Binder design against a phage tail protein

This site on a phage tail protein from Enterobacteriaceae posed a mixed chemical problem: its strands and loops set aromatic rings beside charged groups and exposed backbone, so a binder had to cover nonpolar surface without leaving polar atoms unpaired.

Target sequence: MAQGLQCWDSSGRLVVDLTDYSIRYMGSMSISFSAGETQKNFSFPGLTQDGSFVTIVSASLSGYTNEYYCRSYNGGFTAYRLPTSGGPAITFNIEAYNFQ

Starting minibinder, 77 residues: DMLEDLVKIFAKDNGYMIYDIEEKYDKAKNRTVVVLQIIEPGKELDSLKALKLLRDYLPDYEVILITPNQFVIFENQ

Here is the predicted structure of the unmutated complex.
């Protein structure tokens, strides 16, 4: 009997069945930072602070995804660069998910 | 906060750096889920290994681990 939810691993095997009622894929979005920016807010209708999460799936510069993370808020999300200074001009693709 | 303290101990014991700890609500299952963002400095995070280790520190929580490689795993119901 399966316990909890599964998600996809890096090799493409299904670990979370996203068709289950617990997590819904809300869509994707491209976001950009100018050089030196460390925090930006983005609108994404349907996200909530307590019921959503946002992941970074790819970056325009190799190896930079380890320096950024996202937090949802009601109606969108904020993207942060963890090092609080510096940073390149860079574009990310993100994916957003809601709990049902 | 007990959750934050437990995650900090987990990170210190295993060499992780914490980006973010959030509590989310899963309405379908009527439960709190911990959304956790961490890295392993200097290398790509092995998300499955990290989640298995987290079971020792957060046995009573459901956890989503967010990583730069997009690997997300739920723990226990």
């Amino acid at each position: 009997m399966a316990q909890g939810l599964q998600c996809w691993d890096s090799s493409g095997r299904l670990v979370v069945d996203l068709t289950d009622y617990s997590i819904r894929y809300m869509g994707s979005m491209s976001i950009s930072f100018s050089a030196g920016e460390t925090q930006k807010n983005f609108s994404f209708p349907g996200l909530t602070q307590d019921g959503s999460f946002v992941t970074i799936v790819s970056a325009s510069l190799s190896g930079y995804t380890n320096e950024y993370y996202c937090r949802s808020y009601n109606g969108g999300f904020t993207a942060y660069r963890l090092p609080t200074s510096g940073g390149p001009a860079i574009t990310f693709n993100i994916e957003a998910y809601n709990f049902q | 906060d007990m959750l934050e303290d437990l995650v900090k101990i987990f990170a210190k014991d295993n060499g992780y750096m914490i980006y973010d700890i959030e509590e989310k609500y899963d309405k379908a299952k009527n439960r709190t889920v911990v959304v956790l963002q961490i890295i392993e400095p200097g290398k790509e995070l092995d998300s499955l290994k990290a989640l298995k280790l987290l079971r020792d520190y957060l046995p009573d929580y459901e956890v989503i681990l967010i990583t730069p490689n997009q690997f997300v795993i739920f723990e226990n119901q």

All structures and outcomes here were model predictions, untested by experiment. Each round mutated the parent, the best binder up to that point.

Round 1 introduced Asp26→Asn/Phe74→Met. Binder Asp26 lay against target Phe99, while binder Phe74 had no lasting partner. The mutant was predicted to outbind the parent and replaced it. Neither position changed its contacts, which left the gain unexplained.

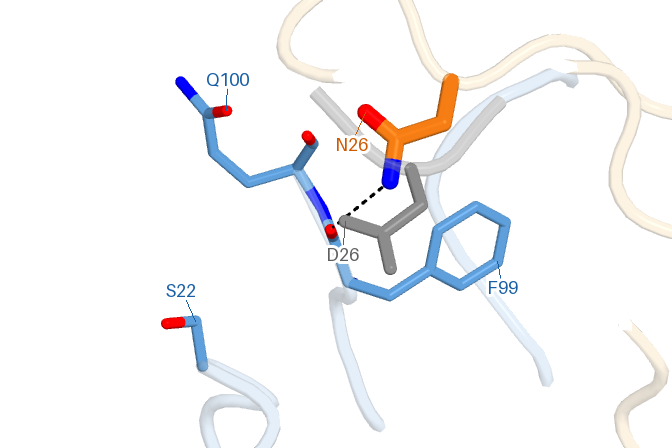
Asp26→Asn, with the old side chain gray, the new one orange, and target Ser22, Phe99 and Gln100 blue. These views use one predicted model apiece and draw its polar contacts as dashes; some don't hold up in repeat predictions, and the text doesn't count them.

Round 2 combined Asp20→Glu/Glu22→Lys/Val33→Ala/Ile66→Thr. Both original acids formed salt bridges with target Arg71, the valine touched target Phe99, and the isoleucine met target Phe53 and Thr55. The computed outcome was a large loss. The mutant could not be placed reliably. Charge repulsion and reduced nonpolar contact were both plausible causes.

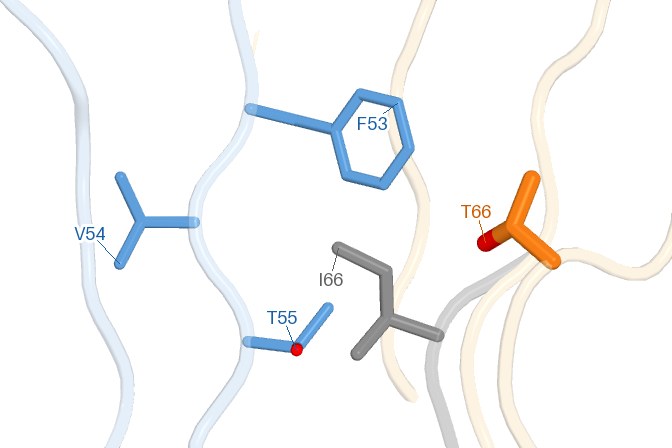
Ile66→Thr, laid onto the parent's pose, with target Phe53, Val54 and Thr55.

Round 3 tried Tyr19→Ile, replacing a ring that touched target Asn66 and Leu82 and hydrogen-bonded to the former's backbone. This improved modelled binding and was carried forward. The isoleucine rested on target Tyr69, binder Val35 reached target Phe53, and binder Glu22 lost its salt bridge. A smaller, branched side chain may have let the binder's sheet settle more favorably.

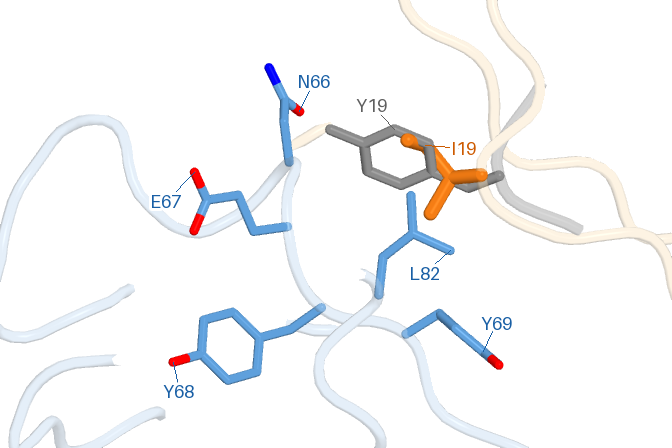
Tyr19→Ile with target Asn66, Tyr69 and Leu82.

Round 4 made Val35→Tyr at that contact with target Phe53. The mutant was predicted to fall far short of the parent. The tyrosine met target Ile23 and Phe99 and hydrogen-bonded to the backbone of target Tyr21 in a shifted pose. The ring was probably too bulky for the valine's space.

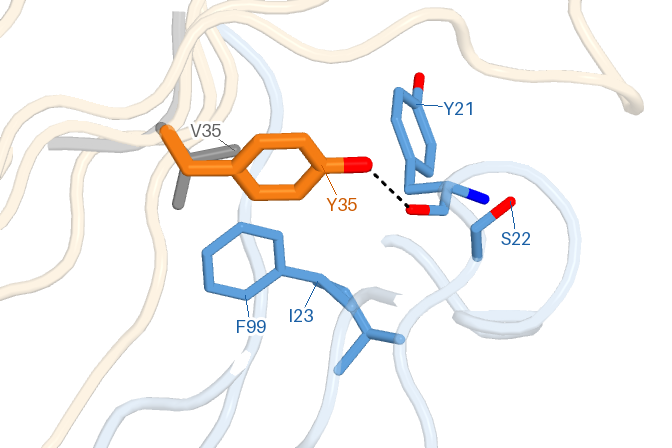
Val35→Tyr, overlaid in the mutant's pose, with target Tyr21, Ile23 and Phe99.

Round 5 tested Lys24→Ala. The lysine hydrogen-bonded to target Ser72 and the backbone of target Gln49 and Ser52, and lay along target Asp50 and Phe99. The predicted result for engagement was a large loss. Alanine retained only target Phe99, and the binder moved, suggesting that the lysine's long reach and amino group had anchored it.

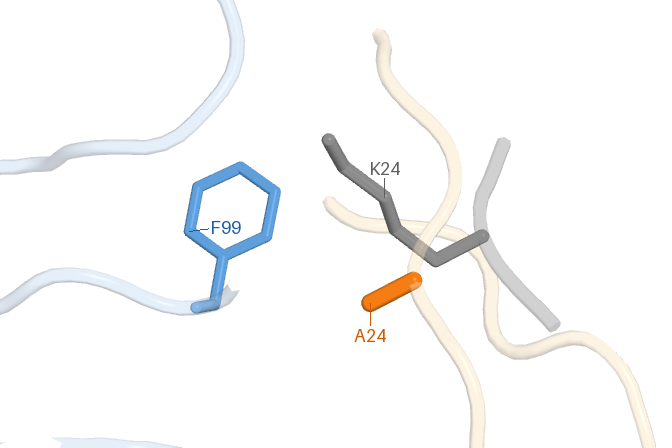
Lys24→Ala, overlaid in the mutant's pose, with target Phe99.

Round 6 brought Ile19→Trp/Phe71→Leu. The isoleucine touched target Tyr69, and the phenylalanine sat among target Leu5, Cys7, Leu18, Phe53 and Tyr97. The pair greatly worsened modelled binding. Tryptophan turned to target Asn66, Glu67 and Leu82, while leucine kept the backbone pairing but lost target Leu18 and Tyr97. Either added bulk or an underfilled hydrophobic patch could have been responsible.

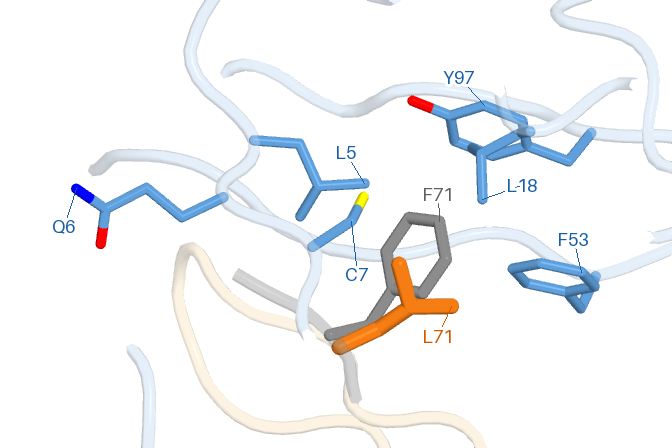
Phe71→Leu with target Leu5, Cys7, Leu18, Phe53 and Tyr97.

Round 7 tried Asn26→His/Ile64→Glu. Both old residues touched target Phe99; the asparagine also bonded to target Tyr21's backbone, and the isoleucine met target Phe53. The mutant was predicted to underperform the parent badly. Histidine preserved the asparagine's contacts, but glutamate went to target Tyr21 as the pose shifted. The cost of burying a charge against aromatic rings was a likely cause, though not isolated.

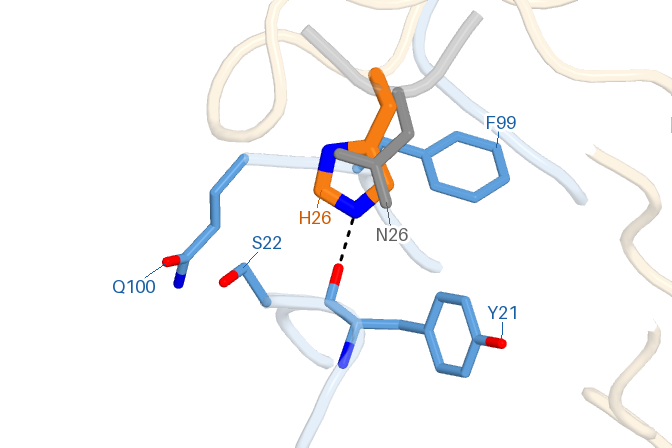
Asn26→His with target Tyr21, Ser22, Phe99 and Gln100.

Round 8 made Ile21→Val where the binder's backbone hydrogen-bonded to target Arg71. The computed outcome was essentially no change, and the parent stayed. Valine kept the bond, which presumably depended little on the side chain.

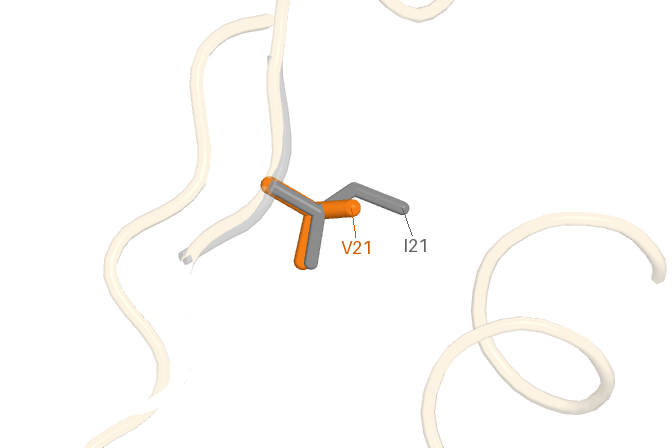
Ile21→Val, with no target residue near enough to draw.

Round 9 introduced Glu22→Trp/Ala28→Gln. The glutamate leaned on target Arg71, and the alanine grazed target Ser22 and Gln100. These mutations sharply weakened predicted binding. Tryptophan met target Asp50, and glutamine reached target Thr19 and Asp20. The accompanying shift, which broke binder Lys24's bond to target Gln49, may have outweighed the new contacts.

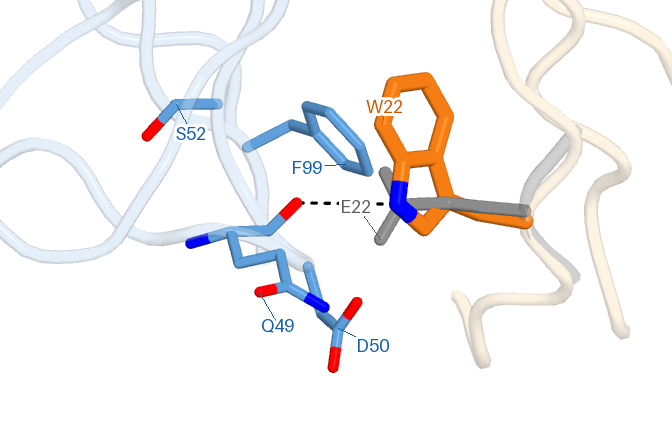
Glu22→Trp, overlaid in the mutant's pose, with target Gln49, Asp50, Ser52 and Phe99.

Round 10 combined Glu22→Gln/Tyr25→Phe/Asn26→Tyr/Leu45→Val. On the target, the glutamate touched Arg71, the tyrosine paired backbones with Asp50, and the asparagine met Tyr21 and Phe99; the leucine had no regular partner. The mutant was predicted to outbind the parent and succeeded it. In an adjusted pose, glutamine stayed against target Arg71 and bonded to target Cys70's backbone, while the new tyrosine covered target Phe99 and Gln100. The phenylalanine's backbone bonded to target Asp50, and valine found no partner. An amide can donate hydrogen bonds where a carboxylate cannot, which may have helped, but no mutation was tested alone.

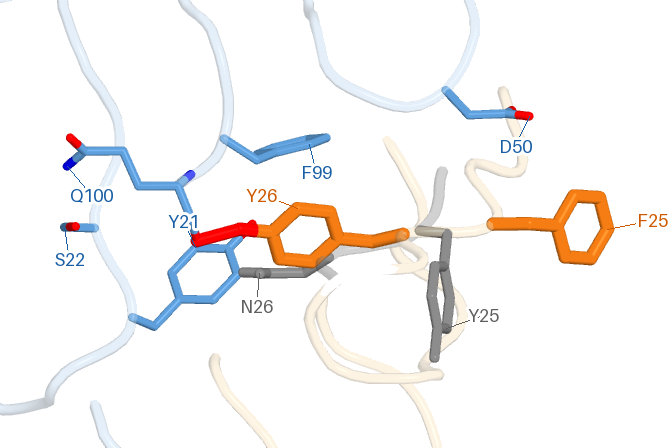
Tyr25→Phe/Asn26→Tyr with target Tyr21, Asp50, Phe99 and Gln100.

Round 11 tested Glu75→Asn. The glutamate paired backbones with target Gly4 and lay against target Tyr21, bonding to its backbone. The modelled outcome was a large loss. Asparagine only brushed that tyrosine, and the displaced binder lost its bonds to target Cys70 and Arg71. The shorter, neutral side chain apparently could not secure this strand's end.

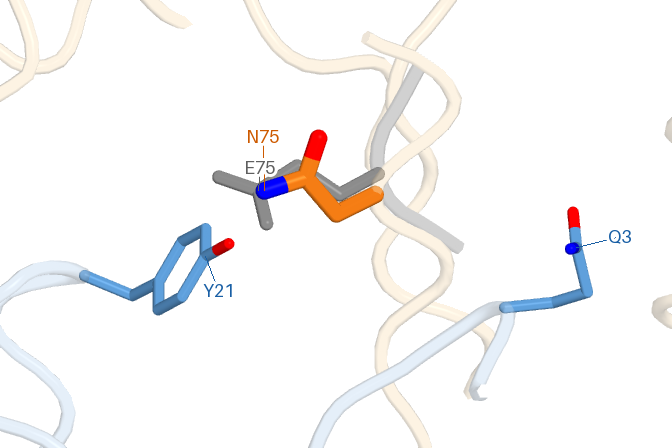
Glu75→Asn, overlaid in the mutant's pose, with target Gln3 and Tyr21.

Round 12 made the reversion Ile19→Tyr, where isoleucine now touched target Tyr69 and Leu82. This worsened predicted binding. Tyrosine regained its bond to target Asn66 but left target Tyr69, as tryptophan had. Nonpolar contact with that ring seemed worth more than the hydrogen bond.

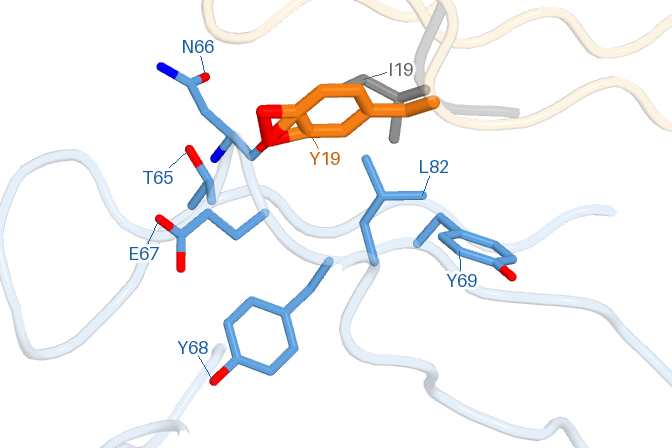
Ile19→Tyr with target Asn66, Glu67, Tyr69 and Leu82.

Round 13 tried Ile39→Thr at a contact with target Asn66. The mutant was predicted to underperform the parent. Threonine added a hydrogen bond to that asparagine, but the pose moved and binder Ile64 and Phe71 left target Phe53. The polar gain probably failed to repay the lost nonpolar contact.

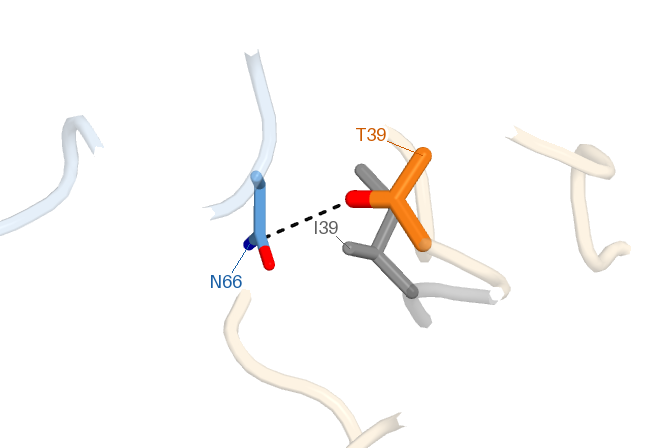
Ile39→Thr with target Asn66.

Round 14 tested Ile39→Thr/Glu44→Pro, changing the same neighbor of target Asn66 and a loop glutamate without a stable target contact. The computed result was a loss. Threonine bonded as before, proline found no partner, and binder Ile64 again left target Phe53, suggesting that proline did not offset the threonine's cost.

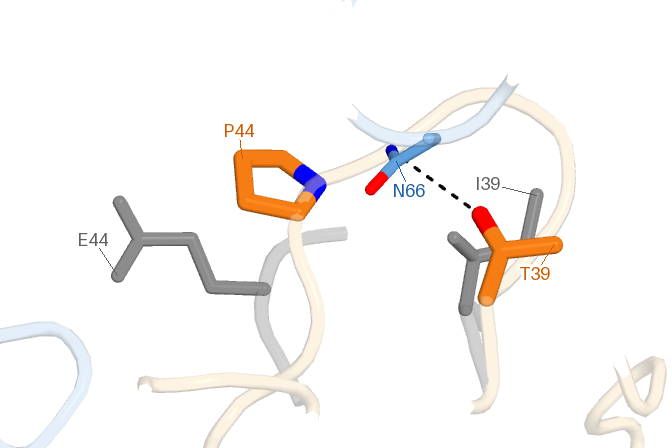
Ile39→Thr/Glu44→Pro with target Asn66.

Round 15 brought Asn69→Met/Glu75→Asp. The asparagine paired backbones with target Ser10, and the glutamate held target Gly4 and Tyr21. Together the mutations weakened modelled binding. The pose shifted, and neither new residue kept hold of the target. Aspartate's failure to retain those contacts suggested that reach mattered beyond charge, although methionine may have shared the blame.

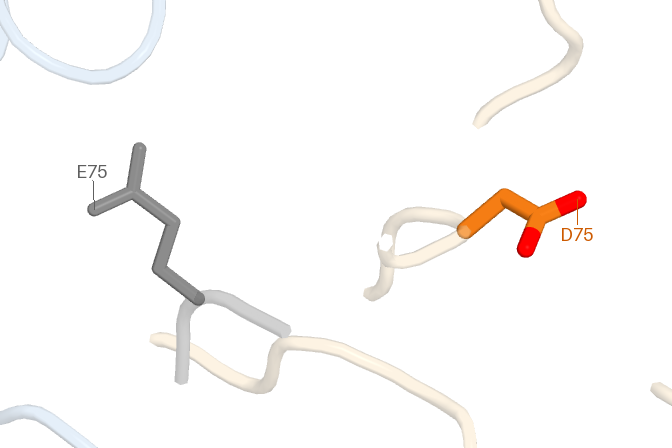
Glu75→Asp, overlaid in the mutant's pose, with no target residue near enough to draw.

Round 16 introduced Lys29→Val/Asn76→His at loop residues that skimmed target Gln100 and Gln3, respectively. The mutant was predicted to trail the parent by a wide margin. Valine settled on target Asp20 and Tyr21, while histidine had no lasting contact. The binder shifted, bringing its own Asp20 near target Asp50, where repulsion may have contributed.

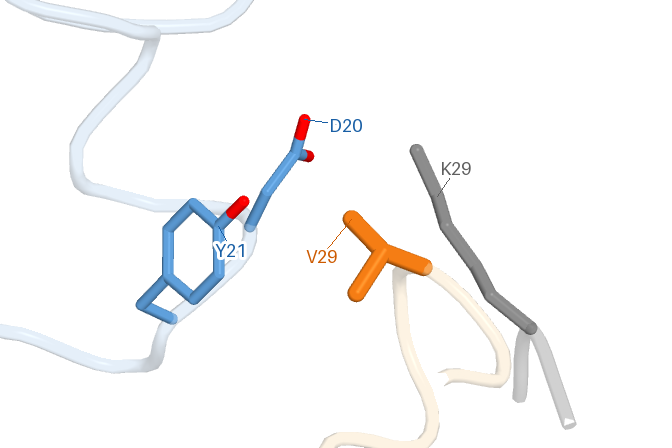
Lys29→Val, overlaid in the mutant's pose, with target Asp20 and Tyr21.

Round 17 tried Tyr26→Asn/Glu40→Gln. The tyrosine covered target Phe99 and Gln100, and the glutamate had no consistent partner. Predicted engagement was about the same, so the parent remained. Asparagine kept target Gln100, and glutamine stayed unengaged. New backbone bonds from binder Phe25 and Lys27 to target Gln100 may have compensated for the ring.

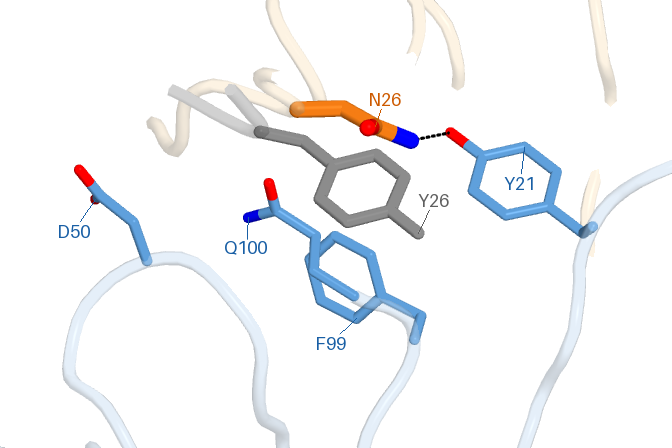
Tyr26→Asn with target Tyr21, Asp50, Phe99 and Gln100.

Round 18 made Lys29→Asn at the glancing contact with target Gln100. This worsened computed binding. Asparagine bonded to target Asp20's backbone, while binder Phe25 lost its bond to target Asp50. As with valine here, engaging a different target loop may have drawn the binder out of position.

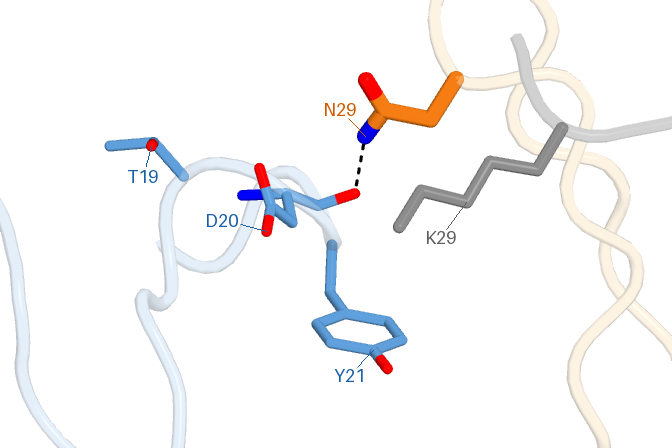
Lys29→Asn, overlaid in the mutant's pose, with target Thr19, Asp20 and Tyr21.

The best design came from round 10: DMLEDLVKIFAKDNGYMIIDIQEKFYKAKNRTVVVLQIIEPGKEVDSLKALKLLRDYLPDYEVILITPNQFVIMENQ

It carried Tyr19→Ile/Glu22→Gln/Tyr25→Phe/Asp26→Tyr/Leu45→Val/Phe74→Met and was predicted to bind far better than the start, with a confidently modelled interface.

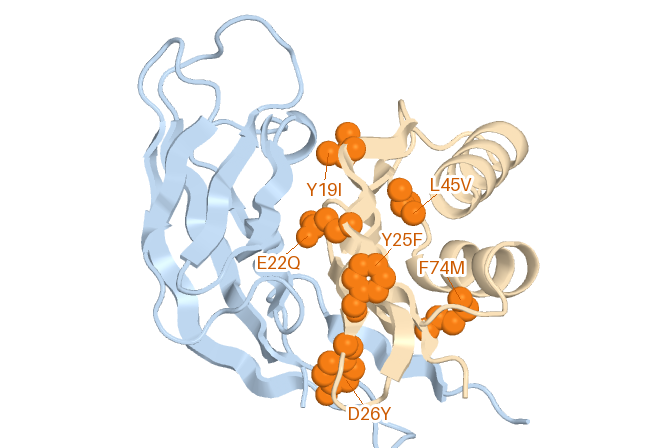
The final complex, with the target pale blue, the binder pale orange, and side chains that differ from the start as orange spheres.

The predictions favored a binder strand paired with the backbone of target Gly4, Gln6 and Trp8, carrying an aromatic ring at position 71 and a full-length glutamate at 75. Beside it, they favored nonpolar cover for target Phe53, Thr55 and Phe99, supplied by binder Val33, Val35, Ile64 and Ile66. On the binder's first strand, they favored a compact aliphatic residue at 19 against target Tyr69 and a long hydrogen-bond donor, lysine, at 24. Binder Asp20 and Gln22 complemented target Arg71, while binder positions 21 and 26 tolerated some variation.

The predictions argued against large rings at binder positions 19 and 35, threonine at 39, shortening 24 or 75, and replacing the lysine at 29. Less certainly, since other mutations accompanied them, they disfavored a charge at 64 and lysine or tryptophan at 22. A new hydrogen bond repeatedly failed to improve modelled binding when it came at the expense of established contacts.